The target is a DUF1320 domain-containing protein from the Bacteroidota/Chlorobiota group.

Target sequence: MYTNLNEILLEFSPEELARITGDPSGVTIDQNRVQYAIDNAKDVIDSFLRSRYPTPFDVVPSLVNFIARELAIANLYEYYNHNGFLPPTIAKRKSYAMYLLRQIQEGNLQLDNIGNFVRPTVVVNKMPENRLFNDDLLDSFVEL

Starting minibinder sequence: HASAAMSAEIRDALAKFERAQYYVLKEFEKHGGGDAHEIRRRAEDKLLDEFFEEIEAIFKKYQ

A model of the two together, with the target as the first chain:
Amino acid sequence: MYTNLNEILLEFSPEELARITGDPSGVTIDQNRVQYAIDNAKDVIDSFLRSRYPTPFDVVPSLVNFIARELAIANLYEYYNHNGFLPPTIAKRKSYAMYLLRQIQEGNLQLDNIGNFVRPTVVVNKMPENRLFNDDLLDSFVEL
Amino acid sequence: HASAAMSAEIRDALAKFERAQYYVLKEFEKHGGGDAHEIRRRAEDKLLDEFFEEIEAIFKKYQ
């Protein structure tokens, strides 16, 4: 399994996921529909990568987990949204996920150097260093 | 050789992005309220945009 519901929920609100999978009240997520979207994303990834890697992966590379999430989210919209509408932001994310997948297929990215996805069991209190959330910004919040 | 170095930078960028995702989730759990999911979604979109910009810069660095 390259991704799961909990990882989809990092990027998809539970209420919206419930609605897109068939509950207009936004309460109950149809997990079978989510799993179908995940399974199809896995099949696409395996199809692209089997020429260079022994698919399916027993230990999932971090980049494969990321690609699987983005493809599964795009699948949810394409399969279950009204008229299969794919929001422009999701379409852009899908295109980039497919670009990364092609770079792996062609050998331009080597999964051996990517490392394996480790699912967090404890939430990290410190924000990682990046342009949106850096150490200086985090230190400001801690003073409150 | 360039491929291996580029892959290592992609790995590091992805790890930073994944940690930021969990931090944003935790911060928005504290707030709750009617618009929390929309505010969180906008923050998530910004993190993804920054991640893609970093990835593009890494590819450009190596050609």
């Amino acid at each position: 399994m390259y991704t799961n519901l909990n990882e989809i929920l990092l990027e998809f609100s539970p209420e919206e996921l419930a609605r897109i999978t068939g509950d207009p009240s936004g309460v109950t997520i149809d997990q079978n529909r989510v799993q179908y979207a995940i399974d199809n994303a896995k099949d696409v990834i395996d199809s692209f990568l089997r020429s260079r890697y022994p698919t399916p992966f027993d230990v999932v590379p971090s980049l494969v987990n990321f690609i699987a999430r983005e493809l599964a989210i795009a699948n949810l919209y394409e399969y279950y949204n009204h008229n299969g509408f794919l929001p422009p932001t999701i379409a852009k994310r899908k295109s980039y996920a497919m670009y990364l997948l092609r770079q792996i297929q062609e050998g331009n990215l080597q999964l051996d150097n990517i490392g394996n996805f480790v699912r967090p069991t404890v939430v990290v209190n410190k924000m990682p260093e990046n342009r949106l959330f850096n150490d200086d910004l985090l230190d400001s919040f801690v003073e409150l | 050789h360039a491929s291996a170095a580029m892959s290592a930078e992609i790995r590091d960028a992805l790890a930073k992005f994944e940690r930021a995702q969990y931090y944003v989730l935790k911060e928005f759990e504290k707030h709750g309220g009617g618009d929390a999911h929309e505010i969180r979604r906008r923050a998530e979109d910004k993190l993804l945009d920054e991640f893609f910009e970093e990835i593009e810069a890494i590819f450009k660095k190596y050609q």

Every structure described here, like every gain, loss or tie, is a computational estimate rather than a measurement.

## Trial 1: Positions 19 and 59

Changing binder arginine 19 to alanine and phenylalanine 59 to tyrosine is predicted to weaken the interaction greatly relative to the parent, meaning the best design so far (here, the starting one). In the parent, Arg19 on the first helix touches target Pro128, while Phe59 on the second nestles among target Tyr99, Leu100, Gln103 and Leu109. A hydroxyl may be costly to bury in that largely nonpolar patch, but the variant cannot be placed reliably, and either replacement could be responsible. Neither is kept.

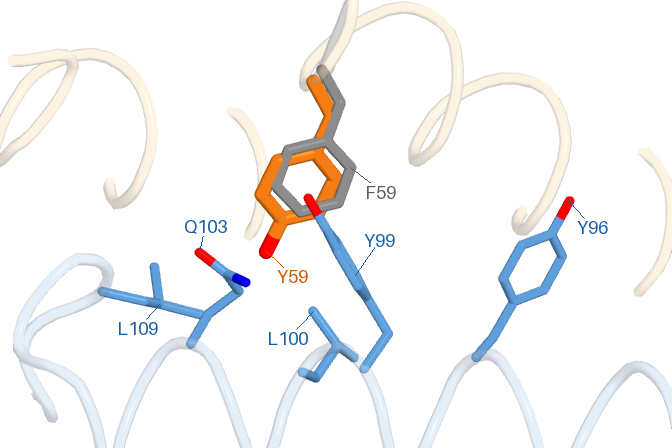
Phenylalanine 59 to tyrosine, with the old side chain gray, the new one orange, and target residues including Tyr99, Leu100 and Leu109 blue. In every panel, a dashed line is a polar contact in that particular model; a bond that most other predictions lack is treated as absent in the text.

## Trial 2: Position 3

Following the change of serine 3 to isoleucine, the complex is predicted to be more stable. Ser3 hydrogen-bonds to the backbone of target Asn108, whereas Ile3 lies against target Gln110. The binder shifts, giving up contacts with target Ile114 and Phe117, while its Ile10 reaches target Leu63 and its Arg11 bonds to the Gln110 backbone. A closer fit around this target loop probably explains the gain. Ile3 is carried forward.

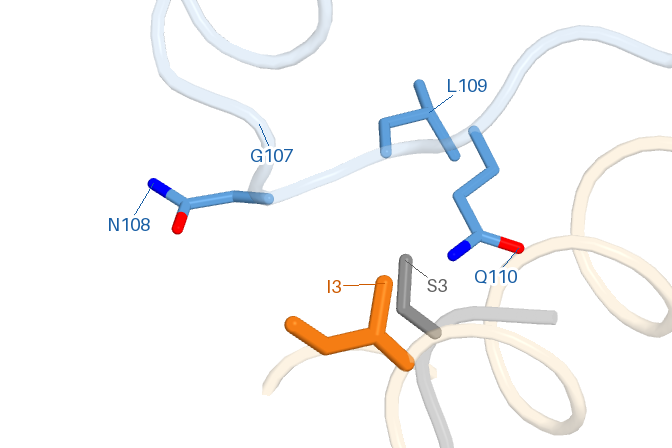
Serine 3 to isoleucine, beside target Asn108, Leu109 and Gln110.

## Trial 3: Positions 18 and 21

With glutamate 18 changed to asparagine and glutamine 21 to leucine, predicted binding resembles the parent's. Glu18's salt bridges to target Arg69 and Arg119 give way to a hydrogen bond with Arg69 and contact with target Phe141. Leu21 trades a hydrogen bond to target Glu11 for packing against Leu10 and Glu11. Added packing may offset the polar losses. The parent stays.

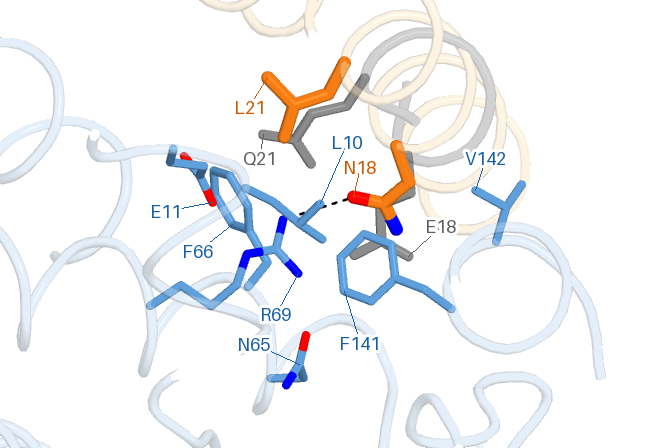
Glutamate 18 to asparagine and glutamine 21 to leucine, near target Leu10, Glu11, Arg69 and Phe141.

## Trial 4: Positions 18 and 55

The thing to know about changing glutamate 18 to tryptophan and isoleucine 55 to phenylalanine is that it sharply weakens the modelled interaction. Trp18 spreads over target Ser62, Phe66, Phe117 and Arg119, and Phe55 meets target Leu100, which Ile55 only grazes. However, Glu18's salt bridges vanish, and the shifted binder loses its Arg11 bond to target Gln110. Extra bulk apparently cannot make up for this, and both replacements are dropped.

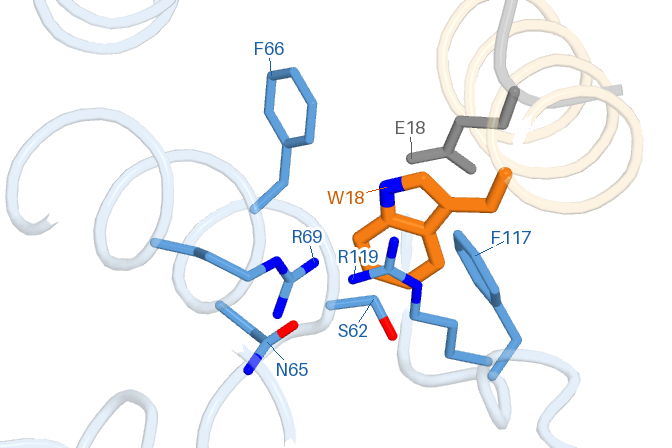
Glutamate 18 to tryptophan, among target Ser62, Phe66, Arg69 and Arg119.

## Trial 5: Positions 17 and 19

After the change of phenylalanine 17 to glutamate and arginine 19 to glutamate, the computed complex is less stable. Phe17 rests on target Phe66, while Glu17 finds no lasting partner. Position 19 has none in either this parent or the variant, so the lost aromatic contact is the likelier cause, though it is not tested alone. The parent stays.

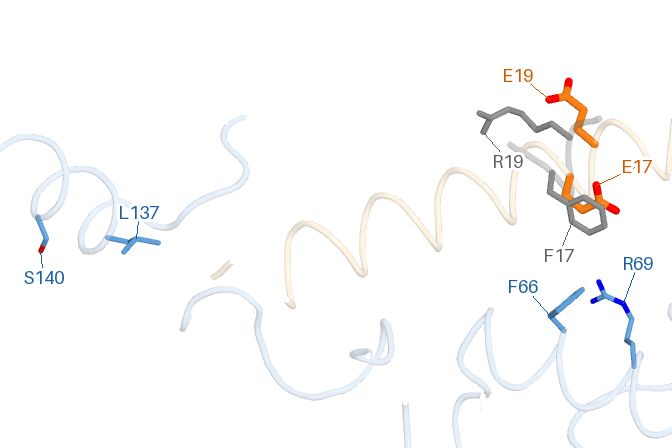
Phenylalanine 17 to glutamate and arginine 19 to glutamate, with target Phe66 and Arg69.

## Trial 6: Positions 7 and 17

With serine 7 changed to histidine and phenylalanine 17 to isoleucine, predicted binding falls far behind the parent's. No trustworthy bound arrangement emerges, so only the old contacts offer clues. Histidine may be too large where Ser7 bonds to the backbone of target Gln110, and isoleucine may cover target Phe66 less well than a ring does. Neither is kept.

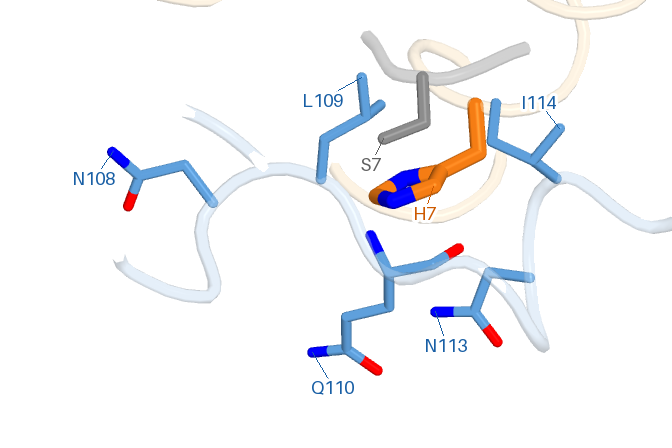
Serine 7 to histidine, beside target Leu109, Gln110 and Asn113.

## Trial 7: Position 3

Changing isoleucine 3 to leucine leaves the predicted interaction essentially alone. Leu3 keeps the contact with target Gln110 and also touches Asn108, suggesting that either branched nonpolar side chain suits this spot. Ile3 remains.

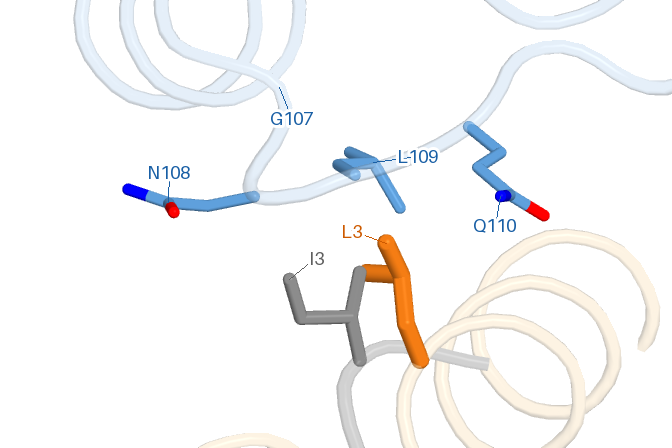
Isoleucine 3 to leucine, beside target Asn108 and Gln110.

## Trial 8: Positions 1 and 25

Following the change of histidine 1 to serine and leucine 25 to histidine, the complex is expected to be more stable. Leu25 only brushes target Leu10, whereas His25 sits against it and hydrogen-bonds to the backbone of target Leu9. As the binder resettles, its Tyr22 meets target Pro120 and its Ile55 meets target Leu100. Position 1 makes no lasting contact either way, so His25, with a ring that can both pack and bond, is the plausible but unproven contributor. Both replacements enter the parent.

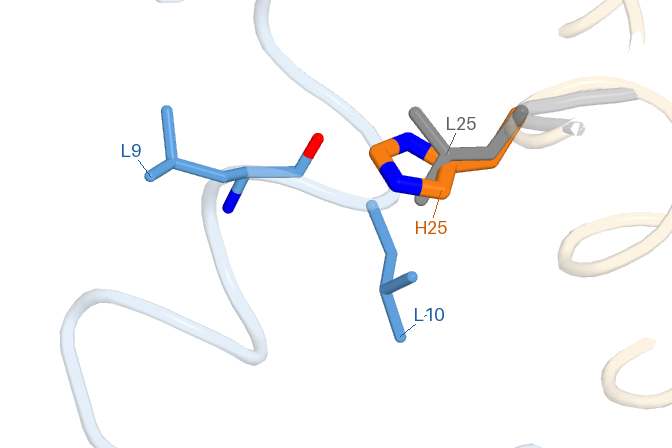
Leucine 25 to histidine near target Leu9 and Leu10, with the old binder superimposed on the new arrangement.

## Trial 9: Position 49

Predicted binding by the aspartate 49 to glutamate variant is about level with the parent's. Asp49 forms a salt bridge with target Lys92, and the longer Glu49 holds no consistent contact, so that bridge seems to contribute little. Asp49 remains.

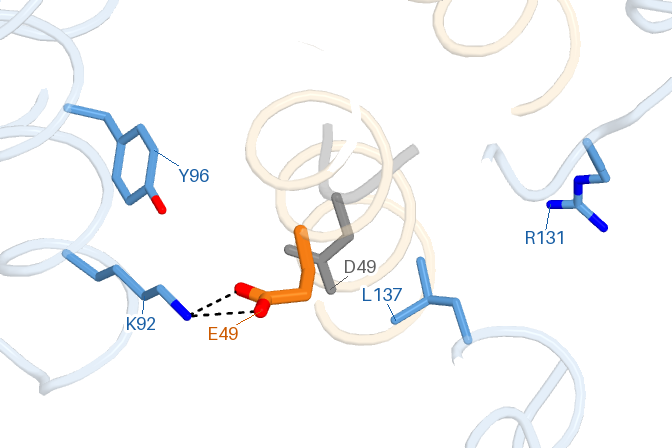
Aspartate 49 to glutamate, near target Lys92 and Tyr96.

## Trial 10: Position 37

The thing to know about changing histidine 37 to aspartate is that it hardly alters the computed interaction. His37 leans on target Glu16, while Asp37 puts a negative charge near target Glu15. That looks unfavorable, and the contacts do not explain why it is tolerated. The parent stays.

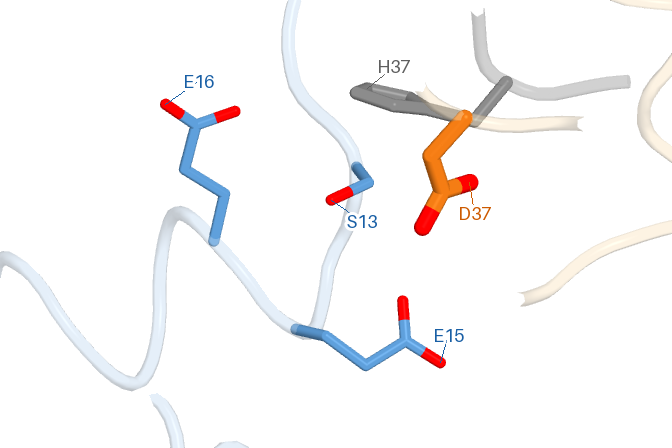
Histidine 37 to aspartate, near target Ser13, Glu15 and Glu16.

## Trial 11: Positions 54 and 59

After the change of glutamate 54 to glutamine and phenylalanine 59 to lysine, the modelled complex is less stable. Position 54 has no regular partner before or after. Lys59 still touches target Tyr99 and adds a hydrogen bond to it, but loses Phe59's contact with Gln103. This patch probably prefers a broad nonpolar ring to a flexible, charged chain. Neither replacement is kept.

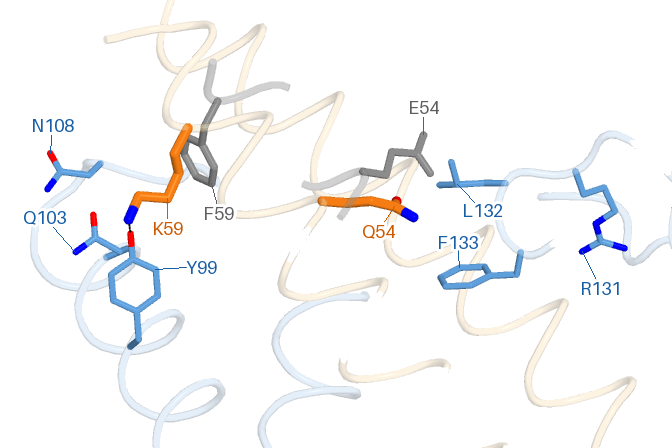
Glutamate 54 to glutamine and phenylalanine 59 to lysine, with target Tyr99, Gln103 and Leu132.

## Trial 12: Position 52

Predicted binding by the phenylalanine 52 to leucine variant trails the parent's. Phe52 spans target Phe66 and Tyr96, while Leu52 touches Lys92 and Tyr96 but misses Phe66. Binder Ile55 also slips off target Leu100. The smaller side chain seems to fill this space less well, and Phe52 remains.

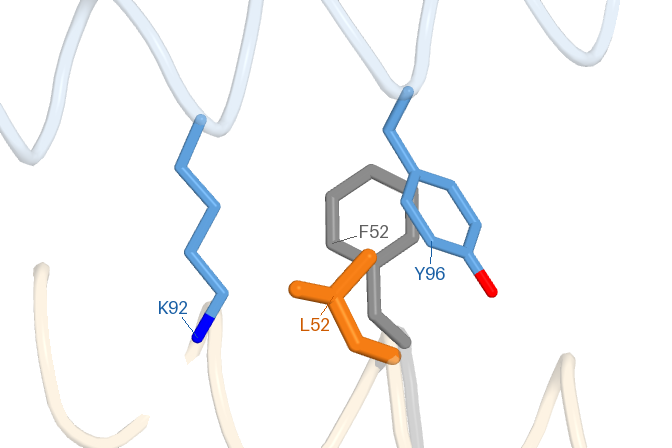
Phenylalanine 52 to leucine near target Lys92 and Tyr96, with the old binder superimposed on the new arrangement.

## Trial 13: Positions 49 and 51

Changing aspartate 49 to lysine and phenylalanine 51 to asparagine is predicted to weaken the interaction severely. The variant has no dependable position on the target. Lys49 could repel target Lys92, Asp49's partner, and Asn51 removes a ring from target Phe66. Trial 9 suggests that losing the salt bridge alone is harmless, but repulsion and lost packing cannot be separated here. Both replacements are dropped.

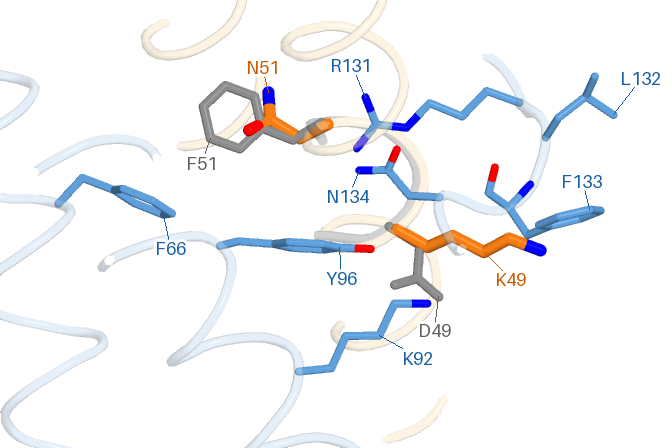
Aspartate 49 to lysine and phenylalanine 51 to asparagine near target Phe66 and Lys92, with the variant superimposed on the parent's arrangement.

## Trial 14: Positions 21 and 54

Following the change of glutamine 21 to aspartate and glutamate 54 to arginine, the complex is predicted to be less stable. Gln21 touches and hydrogen-bonds to target Glu11, whereas Asp21 confronts it with a like charge. Position 54 again has no steady partner. Since Leu21 is tolerated in trial 3, repulsion seems a better explanation than the missing bond. The parent stays.

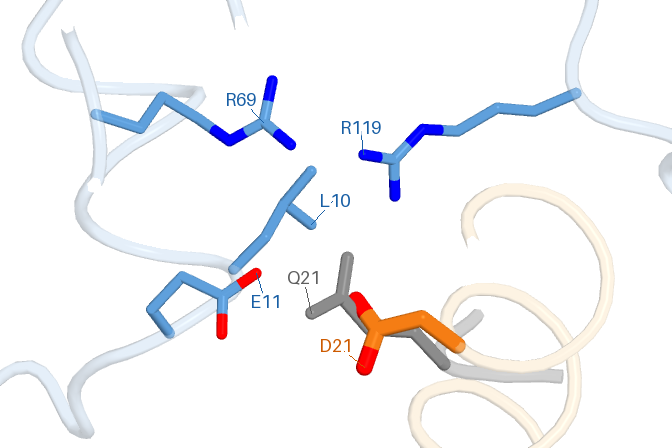
Glutamine 21 to aspartate, near target Leu10, Glu11 and Arg69.

## Trial 15: Positions 48 and 52

With leucine 48 changed to glutamate and phenylalanine 52 to tyrosine, computed binding lags the parent's. Leu48 lies against target Phe66 and Arg93. Glu48 gains a salt bridge to Arg93, but leaves Phe66 and sits near target Glu11 and Glu70, probably a poor trade. Tyr52 preserves the contacts with target Phe66 and Tyr96, though its hydroxyl could carry a cost too. Neither is kept.

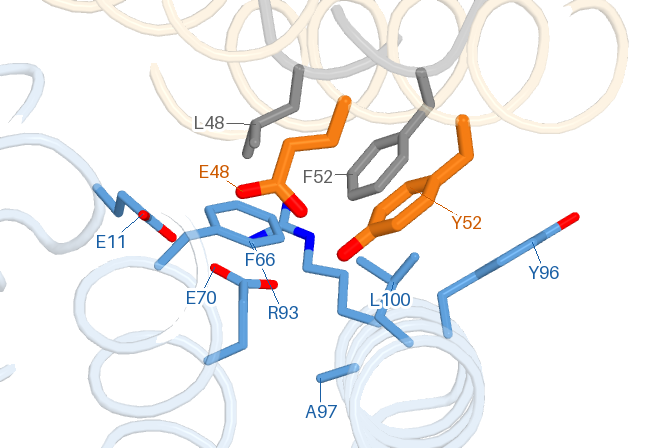
Leucine 48 to glutamate and phenylalanine 52 to tyrosine, among target Glu11, Phe66, Glu70, Arg93 and Tyr96.

## Trial 16: Positions 37 and 48

The thing to know about changing histidine 37 to aspartate and leucine 48 to tyrosine is that it strengthens the predicted interaction. Tyr48 retains leucine's contacts with target Phe66 and Arg93 and hydrogen-bonds to both Glu70 and Arg93, so a ring with a polar tip appears to suit this mixed site. Asp37 sits near the like charge of target Glu16, which gains a salt bridge from binder Arg40. Because Asp37 alone is neutral in trial 10, Tyr48 probably supplies the gain. Both are carried forward.

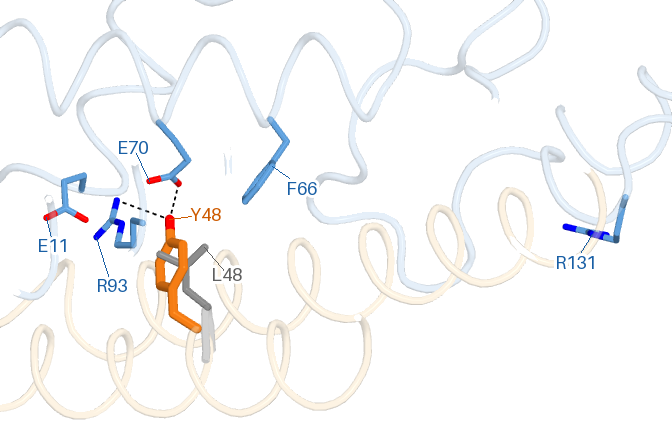
Leucine 48 to tyrosine, among target Phe66, Glu70 and Arg93.

## Trial 17: Positions 18 and 55

After the change of glutamate 18 to proline and isoleucine 55 to leucine, the modelled complex is far less stable. Leu55 reaches target Tyr96 and Leu100, where Ile55 only skims the latter. Pro18, however, forfeits the salt bridge to target Arg69 and, lacking a backbone amide hydrogen, may distort the first helix. Neither is kept.

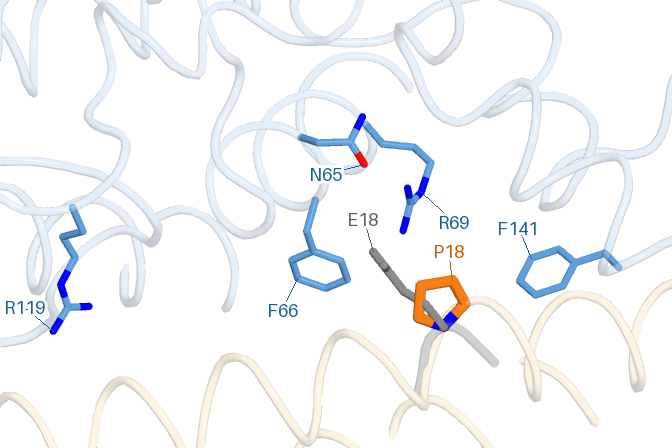
Glutamate 18 to proline, near target Asn65, Phe66 and Arg69.

## The final design

The best design comes from trial 16 and is predicted to bind far better than the start. It carries five replacements: Ser1, Ile3, His25, Asp37 and Tyr48.

Final sequence: SAIAAMSAEIRDALAKFERAQYYVHKEFEKHGGGDADEIRRRAEDKLYDEFFEEIEAIFKKYQ

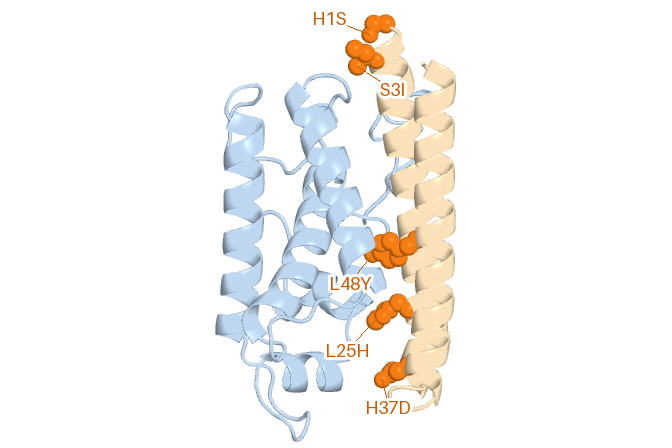
The final complex, with the target pale blue, the binder pale orange and side chains that differ from the start as orange spheres.

## What this target wants

The predictions favor a nonpolar core around target Phe66 and Tyr96, built from binder Leu14, Phe17, Phe51 and Phe52, with Phe59 against target Tyr99 and Leu100. At binder position 48 they favor tyrosine, which joins that core while bonding to charged neighbors.

Around the core, they favor isoleucine or leucine at binder position 3, a small hydrogen-bonding Ser7 beside target Gln110, a polar partner for target Arg69 at position 18, and histidine at 25. Several of these preferences rest on paired replacements and remain tentative. Binder positions 37 and 49 allow some variation.

The predictions argue against replacing the binder's interface phenylalanines with smaller or more polar residues, placing acids at 21 or 48 near the target's glutamates, and putting tryptophan or proline at 18.